Client: Which surface of the target, a viral tRNA-specific adenosine deaminase, does this minibinder cover?

Target: MSRVIGALDWGSMNIKPEQTSQYKWDKRFIQMAHLVKGWSKDERKVGAVIVQDRKIIGMGYNGFPSKVLDQPDRYASKDVKRGLIIHAELNAIFDVETKMLLEDATLYATRFPCNECMKALSQVRIGRIVSPPPEVDHPVWGESHKFSLLMMHESGITFTEMS

Starting binder: MRLSRLARIYGRLLRRLLERGDDLEMARHFQMAVLAEIDPEAAEAQRRENGLPSAEEAERFLEERRR

Predicted complex (target, then binder):
Amino acid sequence: MSRVIGALDWGSMNIKPEQTSQYKWDKRFIQMAHLVKGWSKDERKVGAVIVQDRKIIGMGYNGFPSKVLDQPDRYASKDVKRGLIIHAELNAIFDVETKMLLEDATLYATRFPCNECMKALSQVRIGRIVSPPPEVDHPVWGESHKFSLLMMHESGITFTEMS
Amino acid sequence: MRLSRLARIYGRLLRRLLERGDDLEMARHFQMAVLAEIDPEAAEAQRRENGLPSAEEAERFLEERRR
Repeated sequence: MSRVIGALDWGSMNIKPEQTSQYKWDKRFIQMAHLVKGWSKDERKVGAVIVQDRKIIGMGYNGFPSKVLDQPDRYASKDVKRGLIIHAELNAIFDVETKMLLEDATLYATRFPCNECMKALSQVRIGRIVSPPPEVDHPVWGESHKFSLLMMHESGITFTEMS
Repeated sequence: MRLSRLARIYGRLLRRLLERGDDLEMARHFQMAVLAEIDPEAAEAQRRENGLPSAEEAERFLEERRR
């Protein structure tokens, strides 16, 4: 049985991240994003779920637009795939029934969002992102992640690192 | 882990989510089916507090749509 003793109790709150309600729910939802990514036909699989009030409101994986033929040879051609693919984060946004549900929602993604997806996330006013960290020194997407960080910071989007 | 079985069951569900507008009902059932596997107490709390389907309802719903 714990007791709070007056105003001198300021330093007693030493809660480990693994014990918080937010951490436990973040672990559950990132696991769900990892399940979603497994359905991608891309060799670089990405999954995303968007959550409001501990309920999934949208989810997606990287894939071609719904009416575009989903043929394996298109995934095998690097240029064709790159020209047709929609990122998991963007597909998850499109999966949400109304855009007002996205405000202050949490995005769980199995990779840090690129700058194009971050434009959309900022515009819909997502509240928090839970994903692996940005890779700002990566030779291919490092600059993209730098722009994502800029937009995230200026939009007030909070970030929780989790893989 | 048993989550790989759930991933296989939900393959059709994910295609439907990408091919048409949001199906909140599917998302809720998917969430509960997964939650029931990883934390049954949290699943029951979600059912009670947030009106989500039971674990049994979620599994039945998704299995029917798998076909």

Consultant: It covers a largely hydrophobic patch formed by the target's helical residues W25, M32, L35 and W39 and strand residues I56, M59 and Y61, bordered by charged R28, R54 and K55. All structures and outcomes here are computed predictions, untested by experiment.

Client: Suppose I say that Y10I with L13F impairs recognition of the target. True?

Consultant: True, recognition is predicted to suffer. In the binder's first helix, Y10 rests against target W39, while L13 has no stable contact. The variant cannot be placed confidently. Losing the aromatic pairing may be responsible, but neither mutation is isolated.

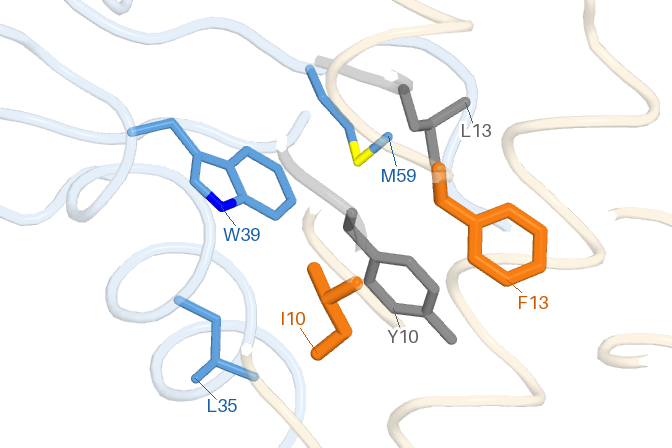
Y10I and L13F near target L35, W39 and M59, with old side chains gray, new ones orange and target residues blue. Throughout, dashed lines are the polar contacts of just the one model drawn; the text counts only contacts that most of the models share.

Client: Does L6P gain or lose affinity against the running best?

Consultant: It loses predicted affinity. Binder L6 has no consistent target contact, yet the variant has no reliable pose. Proline lacks a backbone amide hydrogen and probably disturbs the first helix.

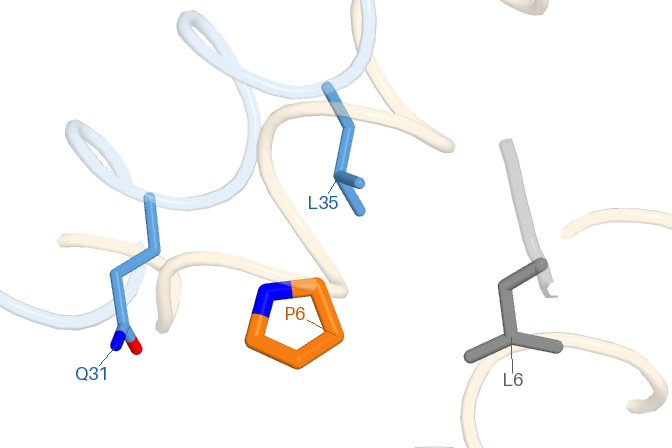
L6P laid onto the earlier design's pose, near target Q31 and L35.

Client: Following L13Q, how does binding compare?

Consultant: It is predicted to be comparable, so the starting design stays. Neither leucine nor glutamine holds a target contact here, which may explain the tolerance. Elsewhere, binder L18 leaves target Y61, and binder R28 nears the similarly charged target K55.

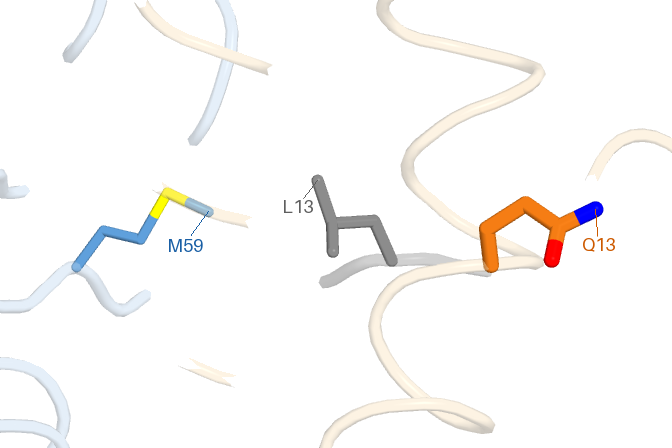
L13Q with target M59.

Client: Will A27I let the binder engage more strongly?

Consultant: No, less strongly, by prediction. A27, in the binder's second helix, grazes target I56 and M59. With isoleucine no dependable pose emerges, suggesting too little room against the strands for a branched side chain.

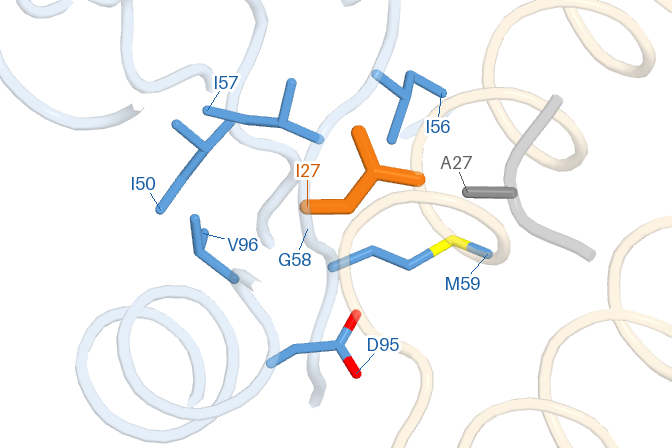
A27I overlaid on the earlier pose, with target residues including I56, I57 and M59.

Client: Would A7V bind better or worse than the running best?

Consultant: Worse, as modelled. A7 in the binder's first helix lightly touches target L35 and W39, and the valine variant's placement is uncertain. Valine may crowd those residues, and it also favors helices less than alanine does.

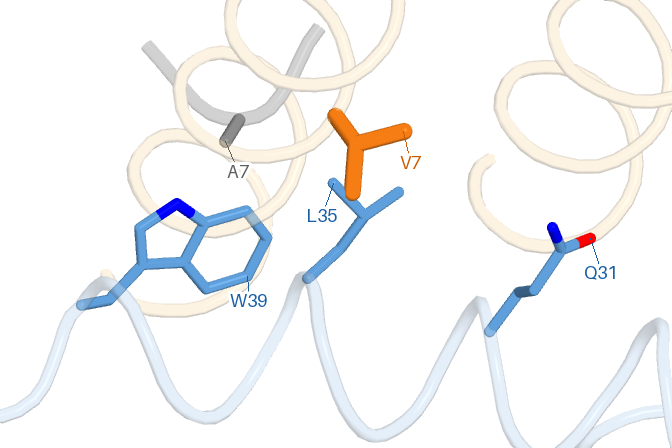
A7V overlaid on the earlier pose, near target Q31, L35 and W39.

Client: How does E19D alter the interaction?

Consultant: The predicted interaction is essentially unaltered, and E19 stays. Either acid at this first-helix position only brushes target S66, so shortening the side chain probably sacrifices little.

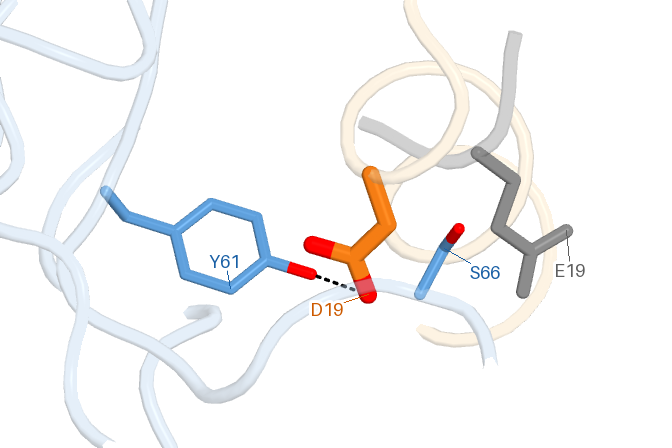
E19D with target Y61 and S66.

Client: Is it true that L35Y would impair recognition?

Consultant: Yes, that is the prediction. The binder's L35, in the second helix, nestles against target W25, R28 and M32. Tyrosine leaves no convincing pose, perhaps because its rigid ring and hydroxyl do not fit where leucine does.

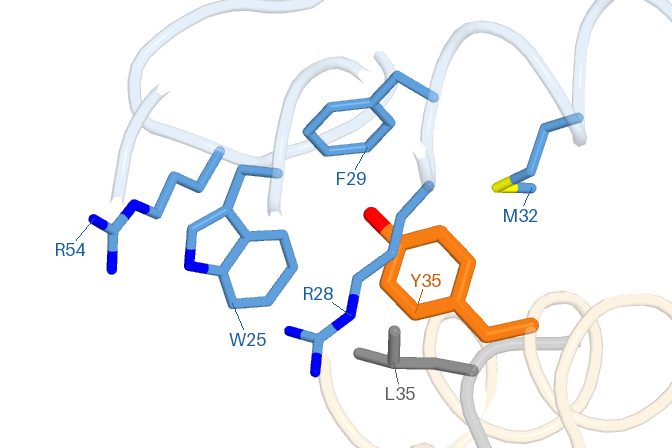
L35Y among target W25, R28, F29, M32 and R54.

Client: Does D22P with Q46V gain or lose affinity?

Consultant: Neither; predicted affinity is conserved, and the pair is not kept. At the start of the binder's second helix, D22 skims target D95, whereas proline lies against D95, V96 and E97. In the third helix, valine keeps Q46's contact with target W25 but loses its hydrogen bond to the R54 backbone. A gain and a loss may cancel.

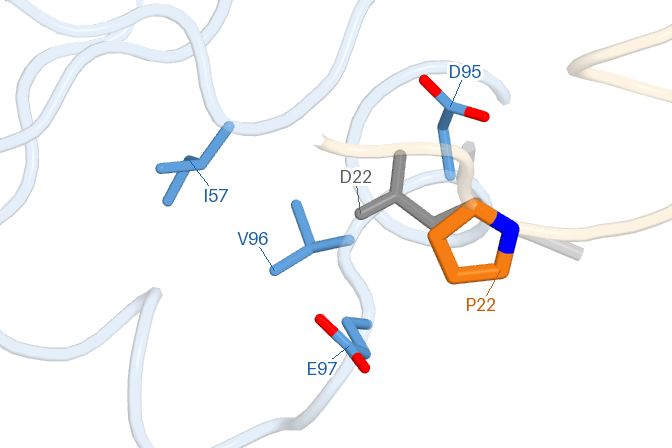
D22P with target I57, D95, V96 and E97.

Client: After N50T, how does the binder compare?

Consultant: It is expected to bind worse. N50 in the binder's third helix just reaches target D53 and K55, while the variant has no trustworthy pose. Such light contacts do not explain the loss well, though branched threonine may suit this spot poorly.

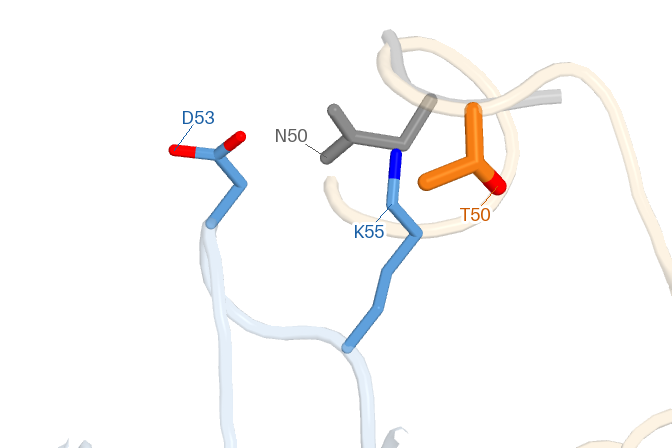
N50T overlaid on the earlier pose, near target D53 and K55.

Client: Will D23S make the binder engage more strongly?

Consultant: Yes, it is predicted to, and this becomes the running best. Early in the binder's second helix, D23 has no lasting contact, but serine hydrogen-bonds to target D95, including its backbone. A small hydroxyl plausibly suits that acidic neighbor better than another negative charge.

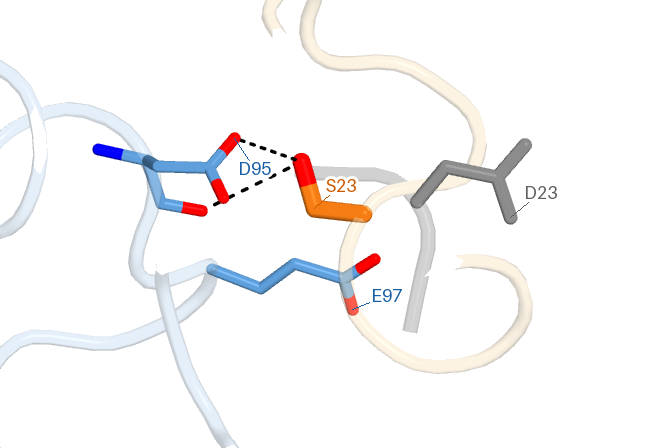
D23S with target D95 and E97.

Client: Would adding M26F give better or worse binding?

Consultant: Better predicted binding, so F26 joins S23 in the running best. Methionine at this second-helix position makes no steady contact, whereas phenylalanine presses against target W39 and M59. Its rigid ring appears to extend the hydrophobic contact that binder F30 makes with the same residues.

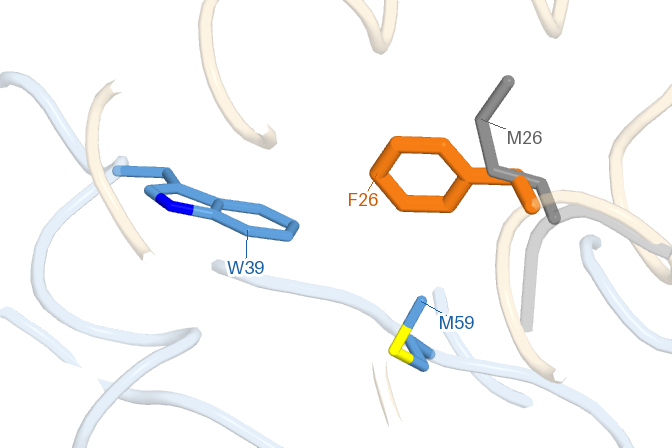
M26F with target W39 and M59.

Client: How do D39A and L52I together alter the interaction?

Consultant: They leave its computed strength about the same, and neither is carried forward. Both lie in binder loops. Alanine trades D39's salt bridge with target R28 for simple packing, and isoleucine meets target K55 as leucine does. Binder F30 gains contact with target M32, while binder R28 and N50 lose hydrogen bonds to the target backbone. The salt bridge seems dispensable in this combination.

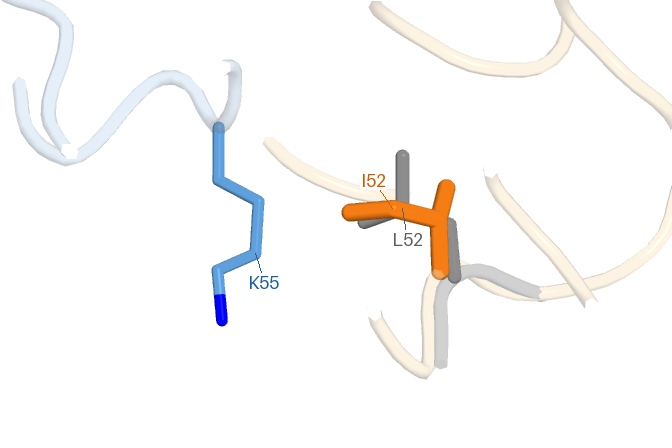
L52I with target K55.

Client: R28V with I38Y would impair recognition. True?

Consultant: True, and the predicted loss is large. The binder's R28 lies against target K55, despite their like charges, and hydrogen-bonds to the I56 backbone. Binder I38, also in the second helix, contacts target R28 and Q31. The variant cannot be positioned reliably. A lost hydrogen bond, an oversized tyrosine or both could be responsible.

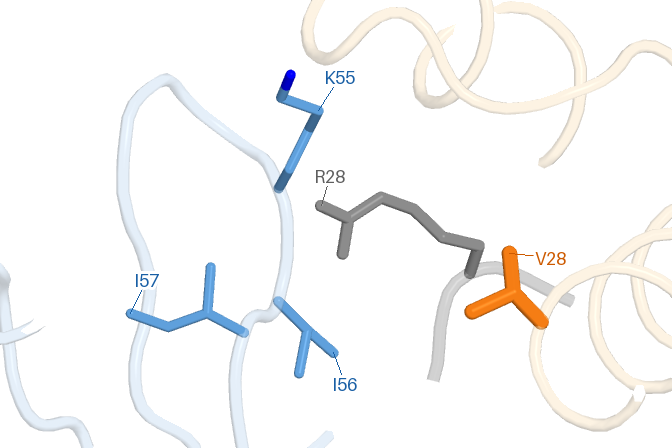
R28V overlaid on the earlier pose, near target K55, I56 and I57.

Client: Does I9D with E49N gain or lose affinity?

Consultant: It gains a great deal of predicted affinity, and both mutations enter the running best. In the binder's first helix, I9 has no stable contact, and aspartate only grazes target W39. In the third, asparagine gives up E49's faint contact with target R54.

The new bonds form elsewhere: the binder's G11 backbone hydrogen-bonds to target Y61, and binder R15 lies against target S66 and bonds to its backbone. The binder's A7 backbone loses its bond to W39. The first helix may be settling differently, but neither mutation can be credited alone.

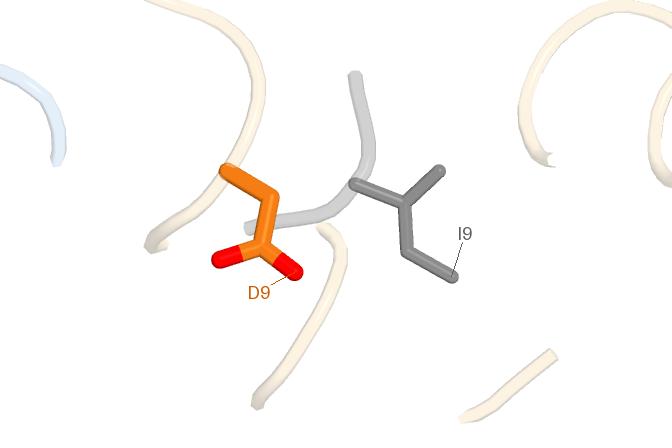
I9D, with no target residue close enough to draw.

Client: Following L6V and Q46L, how does binding compare?

Consultant: It is predicted to be worse. Binder L6 now makes a backbone hydrogen bond to target W39, whereas valine merely brushes target L35. Leucine at binder position 46 touches target W25 and R54 but lacks glutamine's bond to the R54 backbone. Binder N50 also lets go of target D53 and K55. Either mutation could contribute.

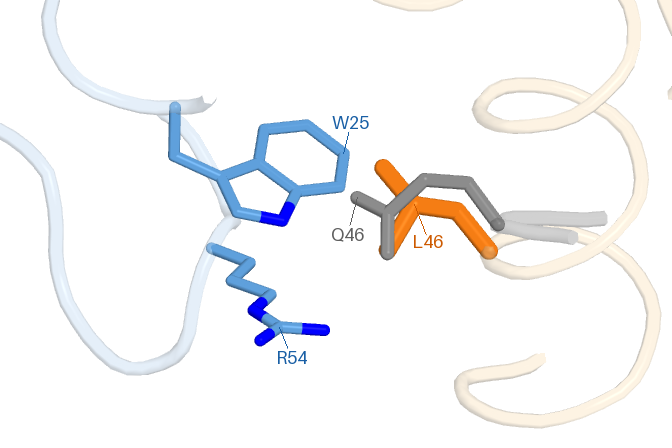
Q46L with target W25 and R54.

Client: Will Q46M alone let the binder engage more strongly?

Consultant: No, modelled binding is weaker. Methionine contacts target W25 and R54, but the hydrogen bond to R54's backbone disappears, as does binder N50's bond to target D53. Glutamine's amide probably helps anchor the third helix. That also fits Q46L, while the neutral result with Q46V may reflect compensation by D22P.

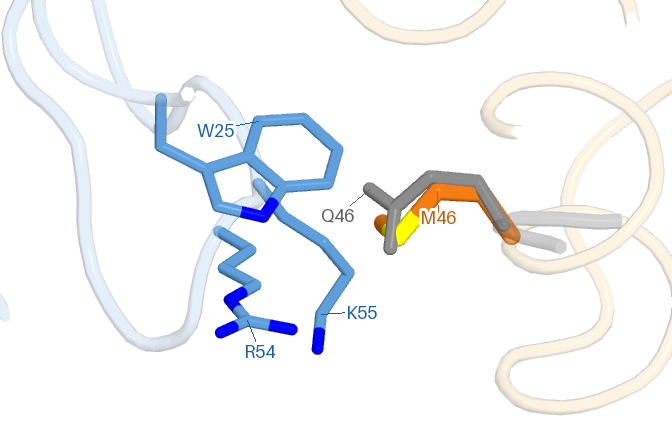
Q46M with target W25, R54 and K55.

Client: Would S23Y bind better or worse than the running best?

Consultant: Far worse, by prediction. Binder S23 hydrogen-bonds to target D95, and the tyrosine variant has no credible pose. Tyrosine also carries a hydroxyl, but its ring probably holds that group too far out and crowds the site.

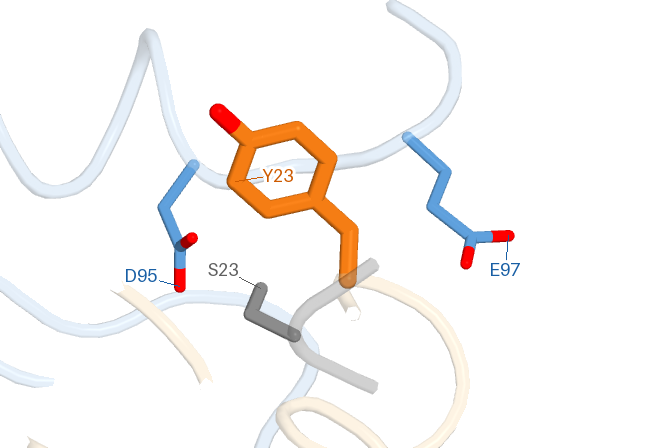
S23Y overlaid on the earlier pose, near target D95 and E97.

Client: Which design ranks best overall?

Consultant: The one carrying I9D, D23S, M26F and E49N. It is predicted to bind far better than the start, with a confidently modelled interface.

Its sequence is: MRLSRLARDYGRLLRRLLERGDSLEFARHFQMAVLAEIDPEAAEAQRRNNGLPSAEEAERFLEERRR

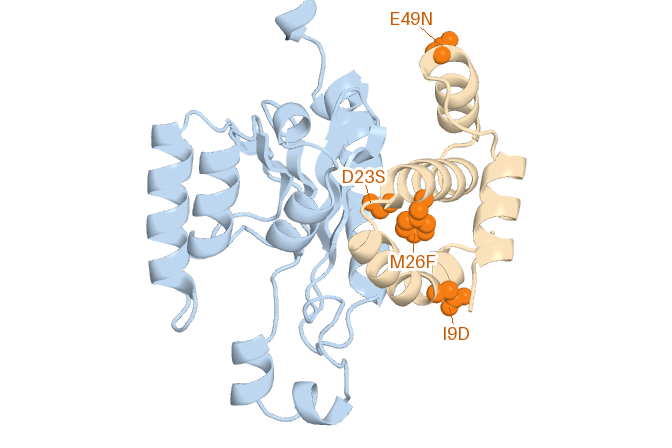
The whole final complex, with the target pale blue, the binder pale orange and side chains that differ from the start as orange spheres.

Client: What does this target want from a binder?

Consultant: The predictions favor a hydrophobic center. Binder Y10, L14, F26 and F30 gather around target W39, with phenylalanine preferred to methionine at 26. Aliphatic V34, L35 and I38 on the binder cover the target helix from W25 to L35.

Around that center, they favor polar side chains that make hydrogen bonds: a small serine at 23 for target D95, glutamines at 31 and 46 for the target's R54 backbone, asparagine at 50 for D53, and arginine at 15 for the loop around S66. The roles of positions 14, 15, 30, 31 and 34 rest on contacts alone. Binder D9 and N49 are favored as a pair, despite little direct contact.

The predictions argue against proline at binder position 6, extra bulk at 7, 23, 27 or 35, threonine at 50, and exchanging Q46's hydrogen bond for hydrophobic contact alone. They also disfavor Y10I with L13F and, strongly, R28V with I38Y.